Researcher: A loop tyrosine with a lysine beside it stands out at this site on the ArnR1-like winged helix-turn-helix domain-containing protein from Candidatus Methanomassiliicoccus intestinalis.

The target sequence is: MPDSSLSELFGPTVDVLNYVYDHRNEEILKTRIQNDVLSTYVRLMEILDTLESKELIKIKKVYKKHIVSITQKGIKVVEKLREVSSLL

The starting 89-residue minibinder is: SEKEFKGYLHGGVETIIEEMSNQQYDEFLRMMRKAFNTTEDVDDVMAGLSLGEWKRLLEILRRVLKNDPKLLRKVEKLLRALEAVMAAQ

Modelled complex:
């Protein structure tokens, strides 16, 4: 199976995943991510769709809130990306 | 582009929804569903709106928030932006 483009997981996409990893012990609202990492709604939604489709995060709606959490697969991916980053 | 502008509206409304009280949100949801003749949640409704329908949605928010000056100012900012974009078309 062809690898998903590294560009999907590099730059802004990796920044969002890394943010969710770093705050994984807190409640992460989607609006908090937009305020802290990206300013445009469209770009953030594209990134979150990609991460969710690859099962790296879960997005759950609880009443009016959208809560973002990292999966075990997402944790493993971040940790491997950090290993790669340390070699660059 | 119209896609990016609708994104701006969507993000603005999500911020307002997060800040609303539960009572304000429930009233908004009821009014929205009646106005759009739907049982859908607000996220699904917003995904399919034309600019004219966005104006209708924001007007409903304005009514719900008429006695909440902080949130009303946020709705009015979105309405002014929308009206400017619609006038430019």
């Amino acid at each position: 199976m062809p690898d998903s483009s590294l560009s999907e997981l590099f730059g802004p996409t990796v920044d969002v995943l890394n943010y969710v990893y770093d705050h994984r012990n807190e409640e992460i609202l989607k609006t908090r991510i937009q305020n802290d990492v990206l300013s445009t709604y469209v770009r953030l939604m594209e990134i979150l769709d990609t991460l969710e489709s690859k099962e790296l995060i879960k997005i759950k709606k609880v009443y009016k809130k959208h809560i973002v959490s990292i999966t075990q697969k997402g944790i493993k991916v971040v940790e491997k990306l950090r290993e790669v980053s340390s070699l660059l | 582009s119209e896609k990016e502008f609708k994104g701006y509206l969507h993000g603005g409304v999500e911020t307002i929804i997060e800040e609303m009280s539960n009572q304000q949100y429930d009233e908004f949801l009821r009014m929205m569903r009646k106005a759009f003749n739907t049982t859908e949640d607000v996220d699904d409704v917003m995904a399919g709106l034309s600019l004219g329908e966005w104006k209708r949605l924001l007007e409903i928010l304005r009514r719900v928030l008429k006695n909440d000056p902080k949130l009303l100012r946020k709705v009015e900012k979105l309405l002014r932006a929308l009206e400017a974009v619609m006038a430019a078309q």

How do they meet?

Modeller: The binder's first helix lies against target K30, T31 and Y41, its second meets that loop pair, Y63 and K64, and binder D41 and D43 reach target K61. Every structure and outcome here comes from prediction, with no affinity measured. Each round mutates the best binder so far, which we call the reference.

Researcher: What does E18K do in the first helix?

Modeller: E18 rests against target L29 and T31, hydrogen bonds to T31 and has a backbone hydrogen bond with target K64. The mutant ranks far worse and cannot be placed confidently. Reversing the charge near the target's lysines may cause repulsion.

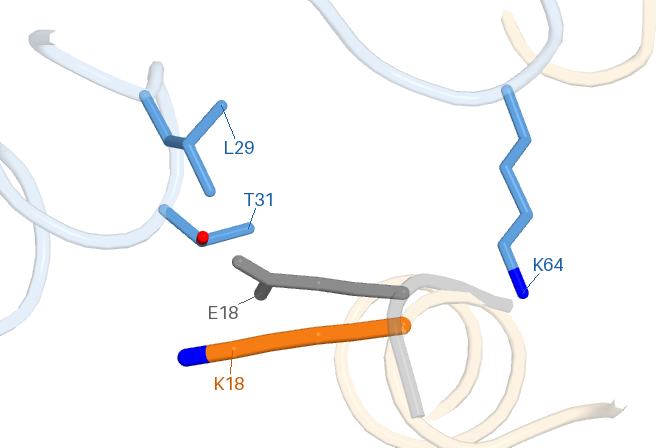
E18K beside target L29, T31 and K64, with the old side chain gray, the new one orange and target residues blue. In every panel, a dashed line is a polar contact in that particular model; the discussion ignores those that don't recur across predictions.

Researcher: And its neighbour, I17F?

Modeller: I17 leans on target K64 and shares a backbone hydrogen bond with it. Phenylalanine ranks better, so I17F enters the reference. F17 keeps only the backbone bond, while binder E18 loses its own to K64, so the contacts don't explain the gain.

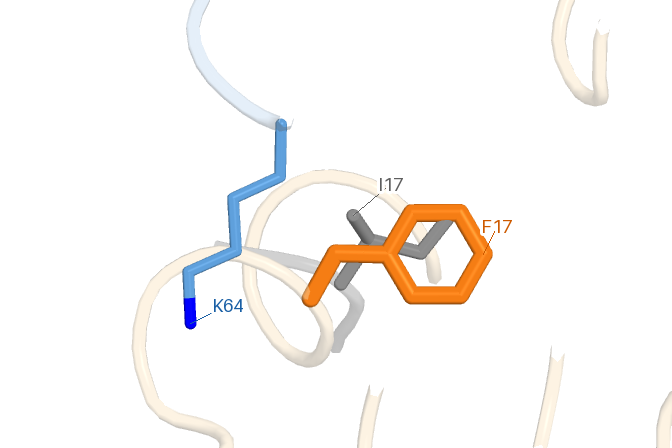
I17F next to target K64.

Researcher: H10, also in the first helix, lies against target Y41. How does H10R fare?

Modeller: It ranks about the same and isn't kept. Arginine stays against Y41 and hydrogen bonds to it, with no evident net benefit.

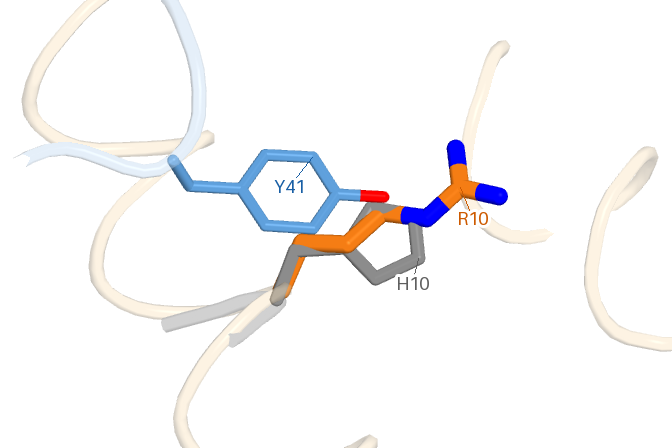
H10R with target Y41.

Researcher: What about E18S/Y25S/D26G?

Modeller: E18 hydrogen bonds to target T31. In the second helix, Y25 nestles against target Y63 and K64, and D26 hydrogen bonds to Y63. The combination is predicted to impair binding greatly, and no reliable arrangement emerges. Shorter side chains probably strip support from both helices, though their separate effects are unknown.

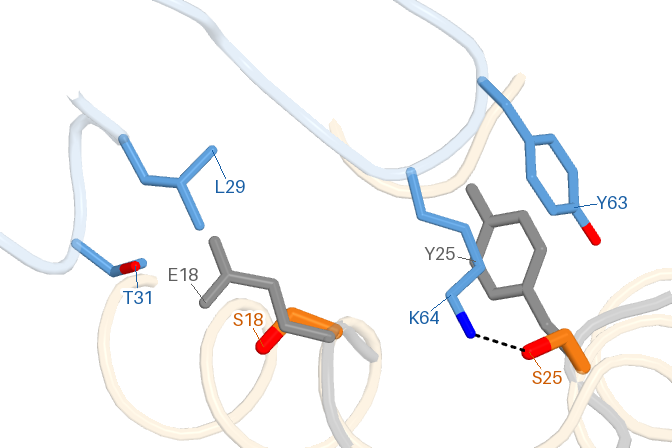
Y25S and E18S with target L29, T31, Y63 and K64.

Researcher: Suppose Y25L alone replaces that ring against target Y63 and K64?

Modeller: It ranks far worse, leaving the binder's placement uncertain. Leucine is hydrophobic but may be a poor substitute for a broad, flat ring against a tyrosine and a lysine's carbon chain.

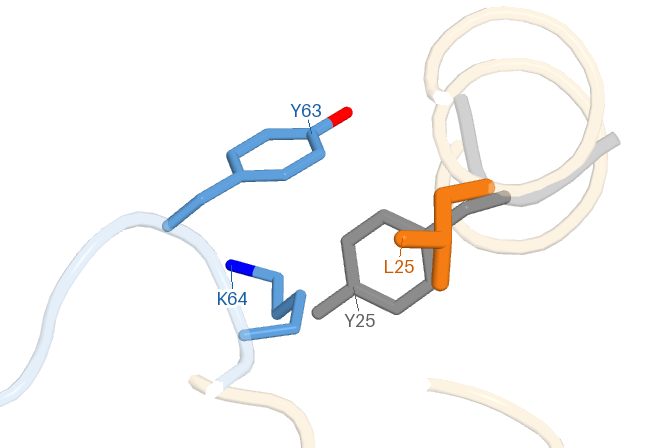
Y25L beside target Y63 and K64.

Researcher: How does F17L/D26W/D41W compare?

Modeller: F17 has its backbone bond with target K64, D26 bonds to target Y63, and D41, in a loop, forms a salt bridge with target K61. This variant ranks far worse, with no dependable model of the complex. Bulky tryptophans might disrupt those polar pairings, but no single mutation can be blamed.

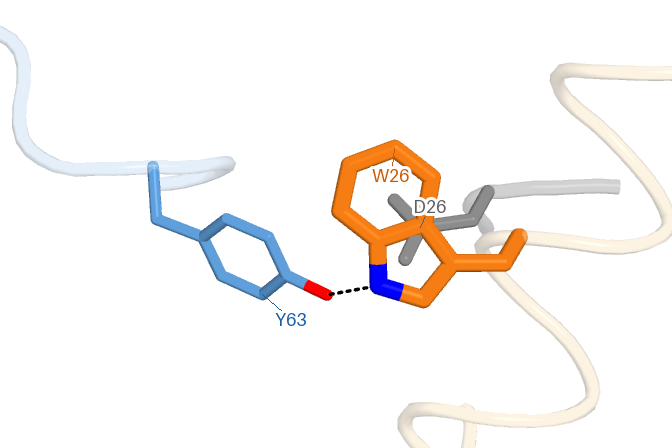
D26W with target Y63.

Researcher: And E4D/T15V/Y25R?

Modeller: In the first helix, E4 hydrogen bonds to target T40 and contacts V42, while T15 grazes target T31. Y25 sits against the target's loop pair. Binding is predicted to be severely impaired, and the new contacts are too uncertain to read. Losing the Y25 ring would fit the earlier rounds, although the other mutations may contribute.

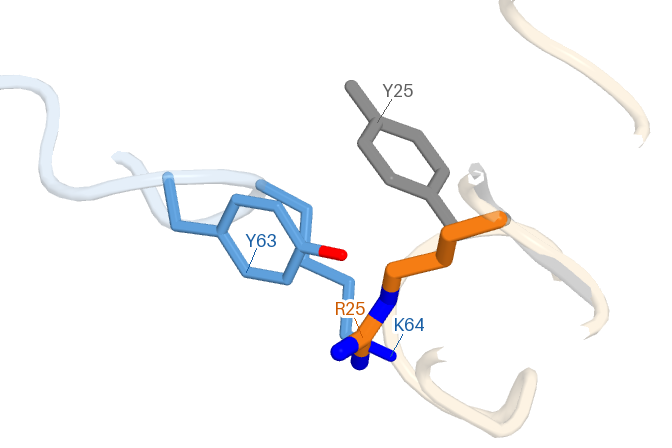
Y25R, overlaid on the earlier design's pose, with target Y63 and K64.

Researcher: E4Q/T15D/E18S also changes the residues facing target T40, V42 and T31. What happens?

Modeller: It ranks far worse. Q4 only brushes target V42, D15 target T31, and S18 target K64. The hydrogen bonds from both glutamates to the target's threonines are gone, which plausibly loosens the first helix.

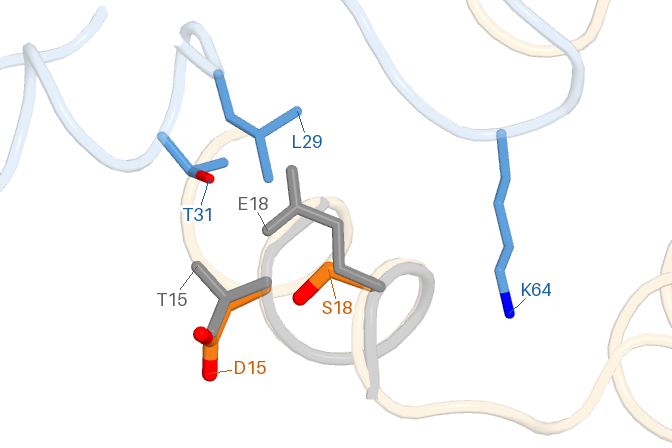
E18S and T15D near target L29, T31 and K64.

Researcher: What if E18H replaces the glutamate bonded to target T31?

Modeller: That ranks worse. Histidine keeps the bond and packing with T31, touches target K65 and bonds to the backbone of K64, while binder D26 settles against target Y63. Added contacts apparently fail to make up for losing a negative charge near the target's lysines.

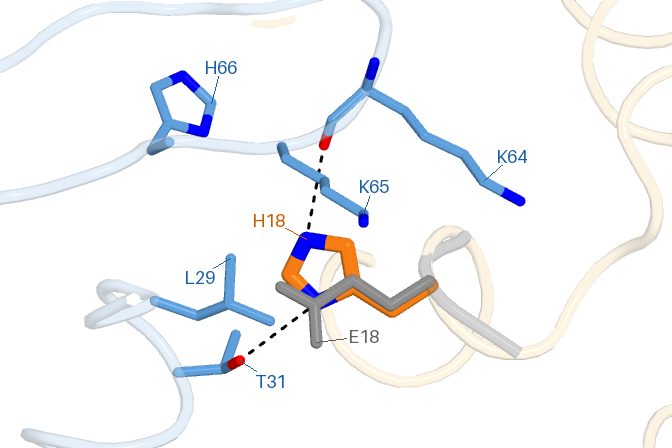
E18H among target L29, T31, K64, K65 and H66.

Researcher: How about E4R, where glutamate bonds to target T40 and lies against V42?

Modeller: The mutation is predicted to impair binding. Arginine merely skims both residues. Glutamate can accept a hydrogen bond where arginine's side chain cannot, which may suit this spot.

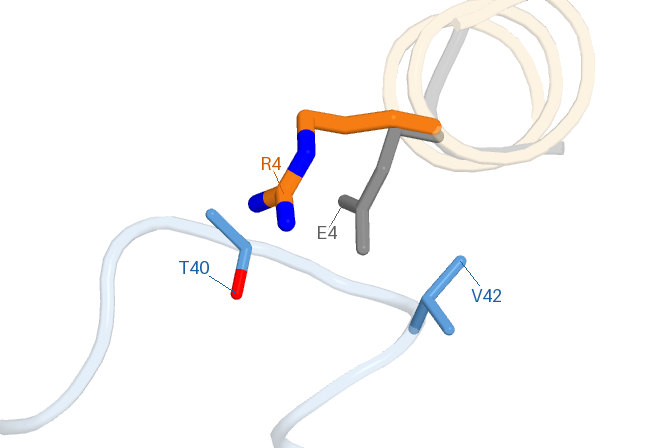
E4R with target T40 and V42.

Researcher: What comes of H10Y/S21D/D43Y?

Modeller: H10 contacts target Y41, and loop residue S21 grazes target K64. D43, in the third helix, makes a salt bridge with target K61 and a hydrogen bond with H66. Together the mutations rank far worse. Y10 still meets Y41, D21 has no lasting contact, and Y43 lies against K61 and H66, bonding to K64's backbone. Binder E14 trades its packing against Y41 for contacts with target T31 and H66, and binder N22 loses its backbone bond with target Y63. The missing salt bridge is a plausible cause, but it isn't isolated.

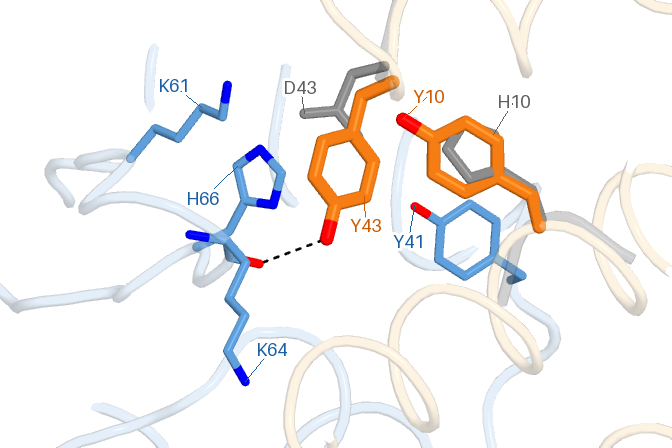
D43Y and H10Y with target Y41, K61, K64 and H66.

Researcher: N22, in the second helix, sits against target Y63 and has that backbone bond. What does N22K do?

Modeller: It ranks worse. Lysine still touches Y63 but loses the bond, though binder E18 regains its backbone bond with target K64. The lost bond, or an extra positive charge near K64, could be responsible.

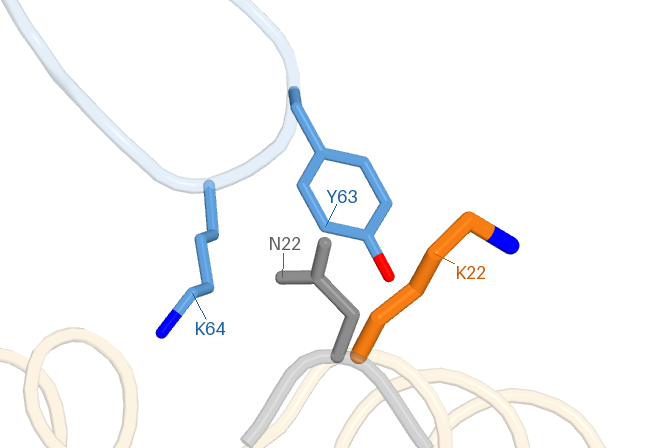
N22K beside target Y63 and K64.

Researcher: And E18R, at the glutamate that touches and bonds to target T31?

Modeller: Arginine is predicted to impair binding sharply. The hydrogen bond survives, but the close packing goes. With lysine and arginine both costlier than the mostly neutral histidine, charge seems to matter here.

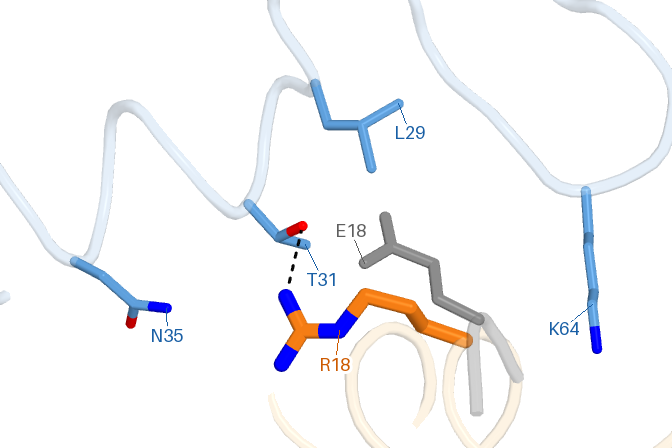
E18R with target L29, T31, N35 and K64.

Researcher: G11, in the first helix, hardly reaches target Y41. What about G11Y?

Modeller: It ranks better and joins I17F in the reference. The tyrosine fits against target T31, Q34 and Y41 and hydrogen bonds to N35. Binder N22 gains a bond to target K64, while F17 loses its backbone bond there. The ring probably fills space that glycine leaves empty, with its hydroxyl suiting the polar rim.

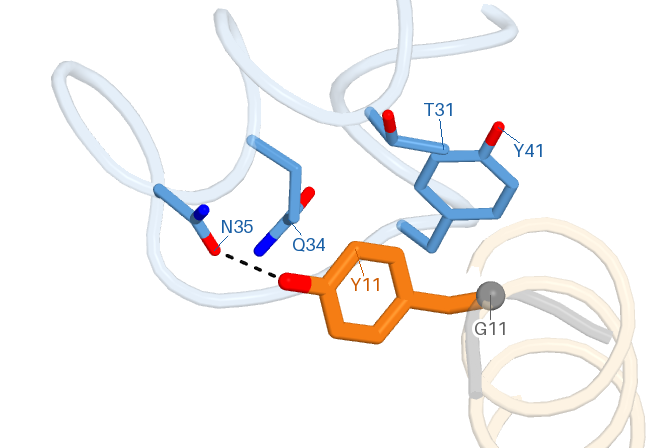
G11Y among target T31, Q34, N35 and Y41.

Researcher: How does E83K do?

Modeller: E83, in the fifth helix, has no persistent contact with the target. The ranking is essentially unchanged, and the reference stays. Lysine makes no lasting contact either, which likely explains why this charge reversal is tolerated.

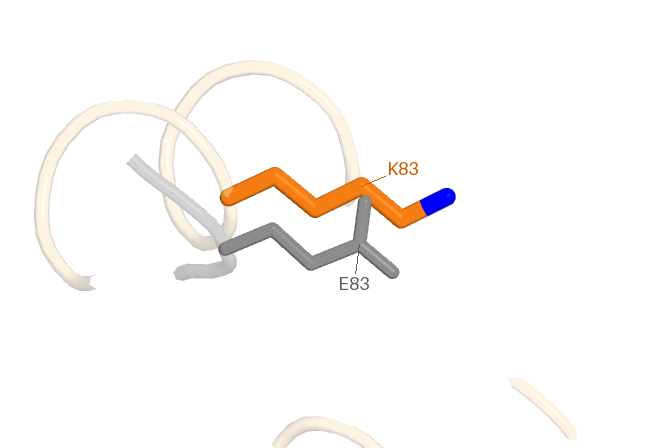
E83K, with no target residue near enough to draw.

Researcher: And H10R/T15V/Q23E?

Modeller: H10 lies against target Y41, T15 grazes target T31, and Q23, in the second helix, has no stable target partner. The set is predicted to improve binding and becomes the reference. R10 spans target Y41 and M45, despite approaching the like charge of K30. V15 presses against T31, and E23 remains unengaged. Closer packing may explain the gain, but no mutation earns the credit alone, and H10R by itself makes little difference in the earlier reference.

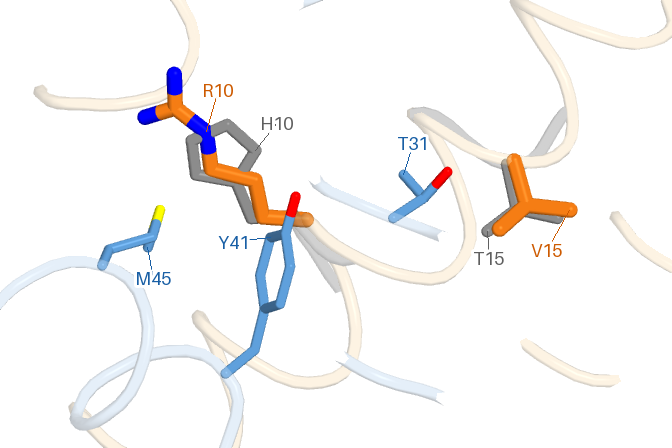
H10R and T15V with target T31, Y41 and M45.

Researcher: Which design is best overall?

Modeller: The one carrying H10R/G11Y/T15V/I17F/Q23E, which ranks far better than the start and has a confidently predicted interface.

Its sequence is: SEKEFKGYLRYGVEVIFEEMSNEQYDEFLRMMRKAFNTTEDVDDVMAGLSLGEWKRLLEILRRVLKNDPKLLRKVEKLLRALEAVMAAQ

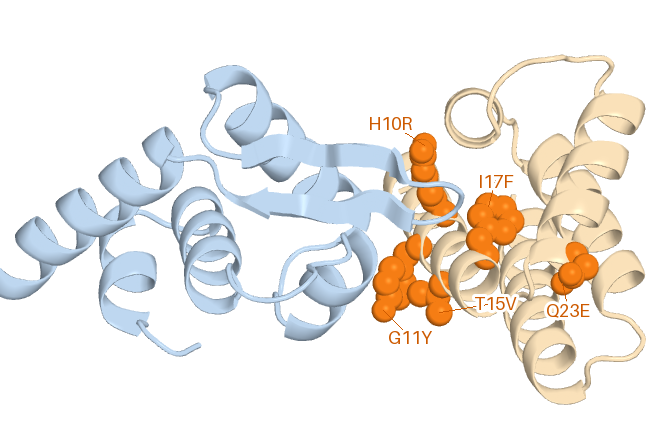
The whole final complex, with the target pale blue, the binder pale orange and side chains that differ from the start as orange spheres.

Researcher: So what does this target want from a binder?

Modeller: Along the binder's first helix, the predictions favor tyrosine at 11 to fill the space by target T31, Q34, N35 and Y41, and glutamates at 4 and 18 to bond with target T40 and T31. They also favor F17, for unclear reasons, and R10, V15 and E23 as a group. At the target's Y63 and K64 loop, they prefer the binder's aromatic Y25 to leucine and its neutral, polar N22 to lysine.

Other polar pairings persist in the model: binder K3 with target E46, binder E14 with target K30 and Y41, binder D26 with target Y63, and binder D41 and D43 with target K61. None is mutated alone, so their individual worth is uncertain.

The predictions disfavor positive side chains at binder positions 4, 18 and 22, loss of the ring at 25, and combinations that replace the interface aspartates with bulky aromatics. They favor adding packing where there is room while keeping the acidic side chains that face this lysine-rich surface.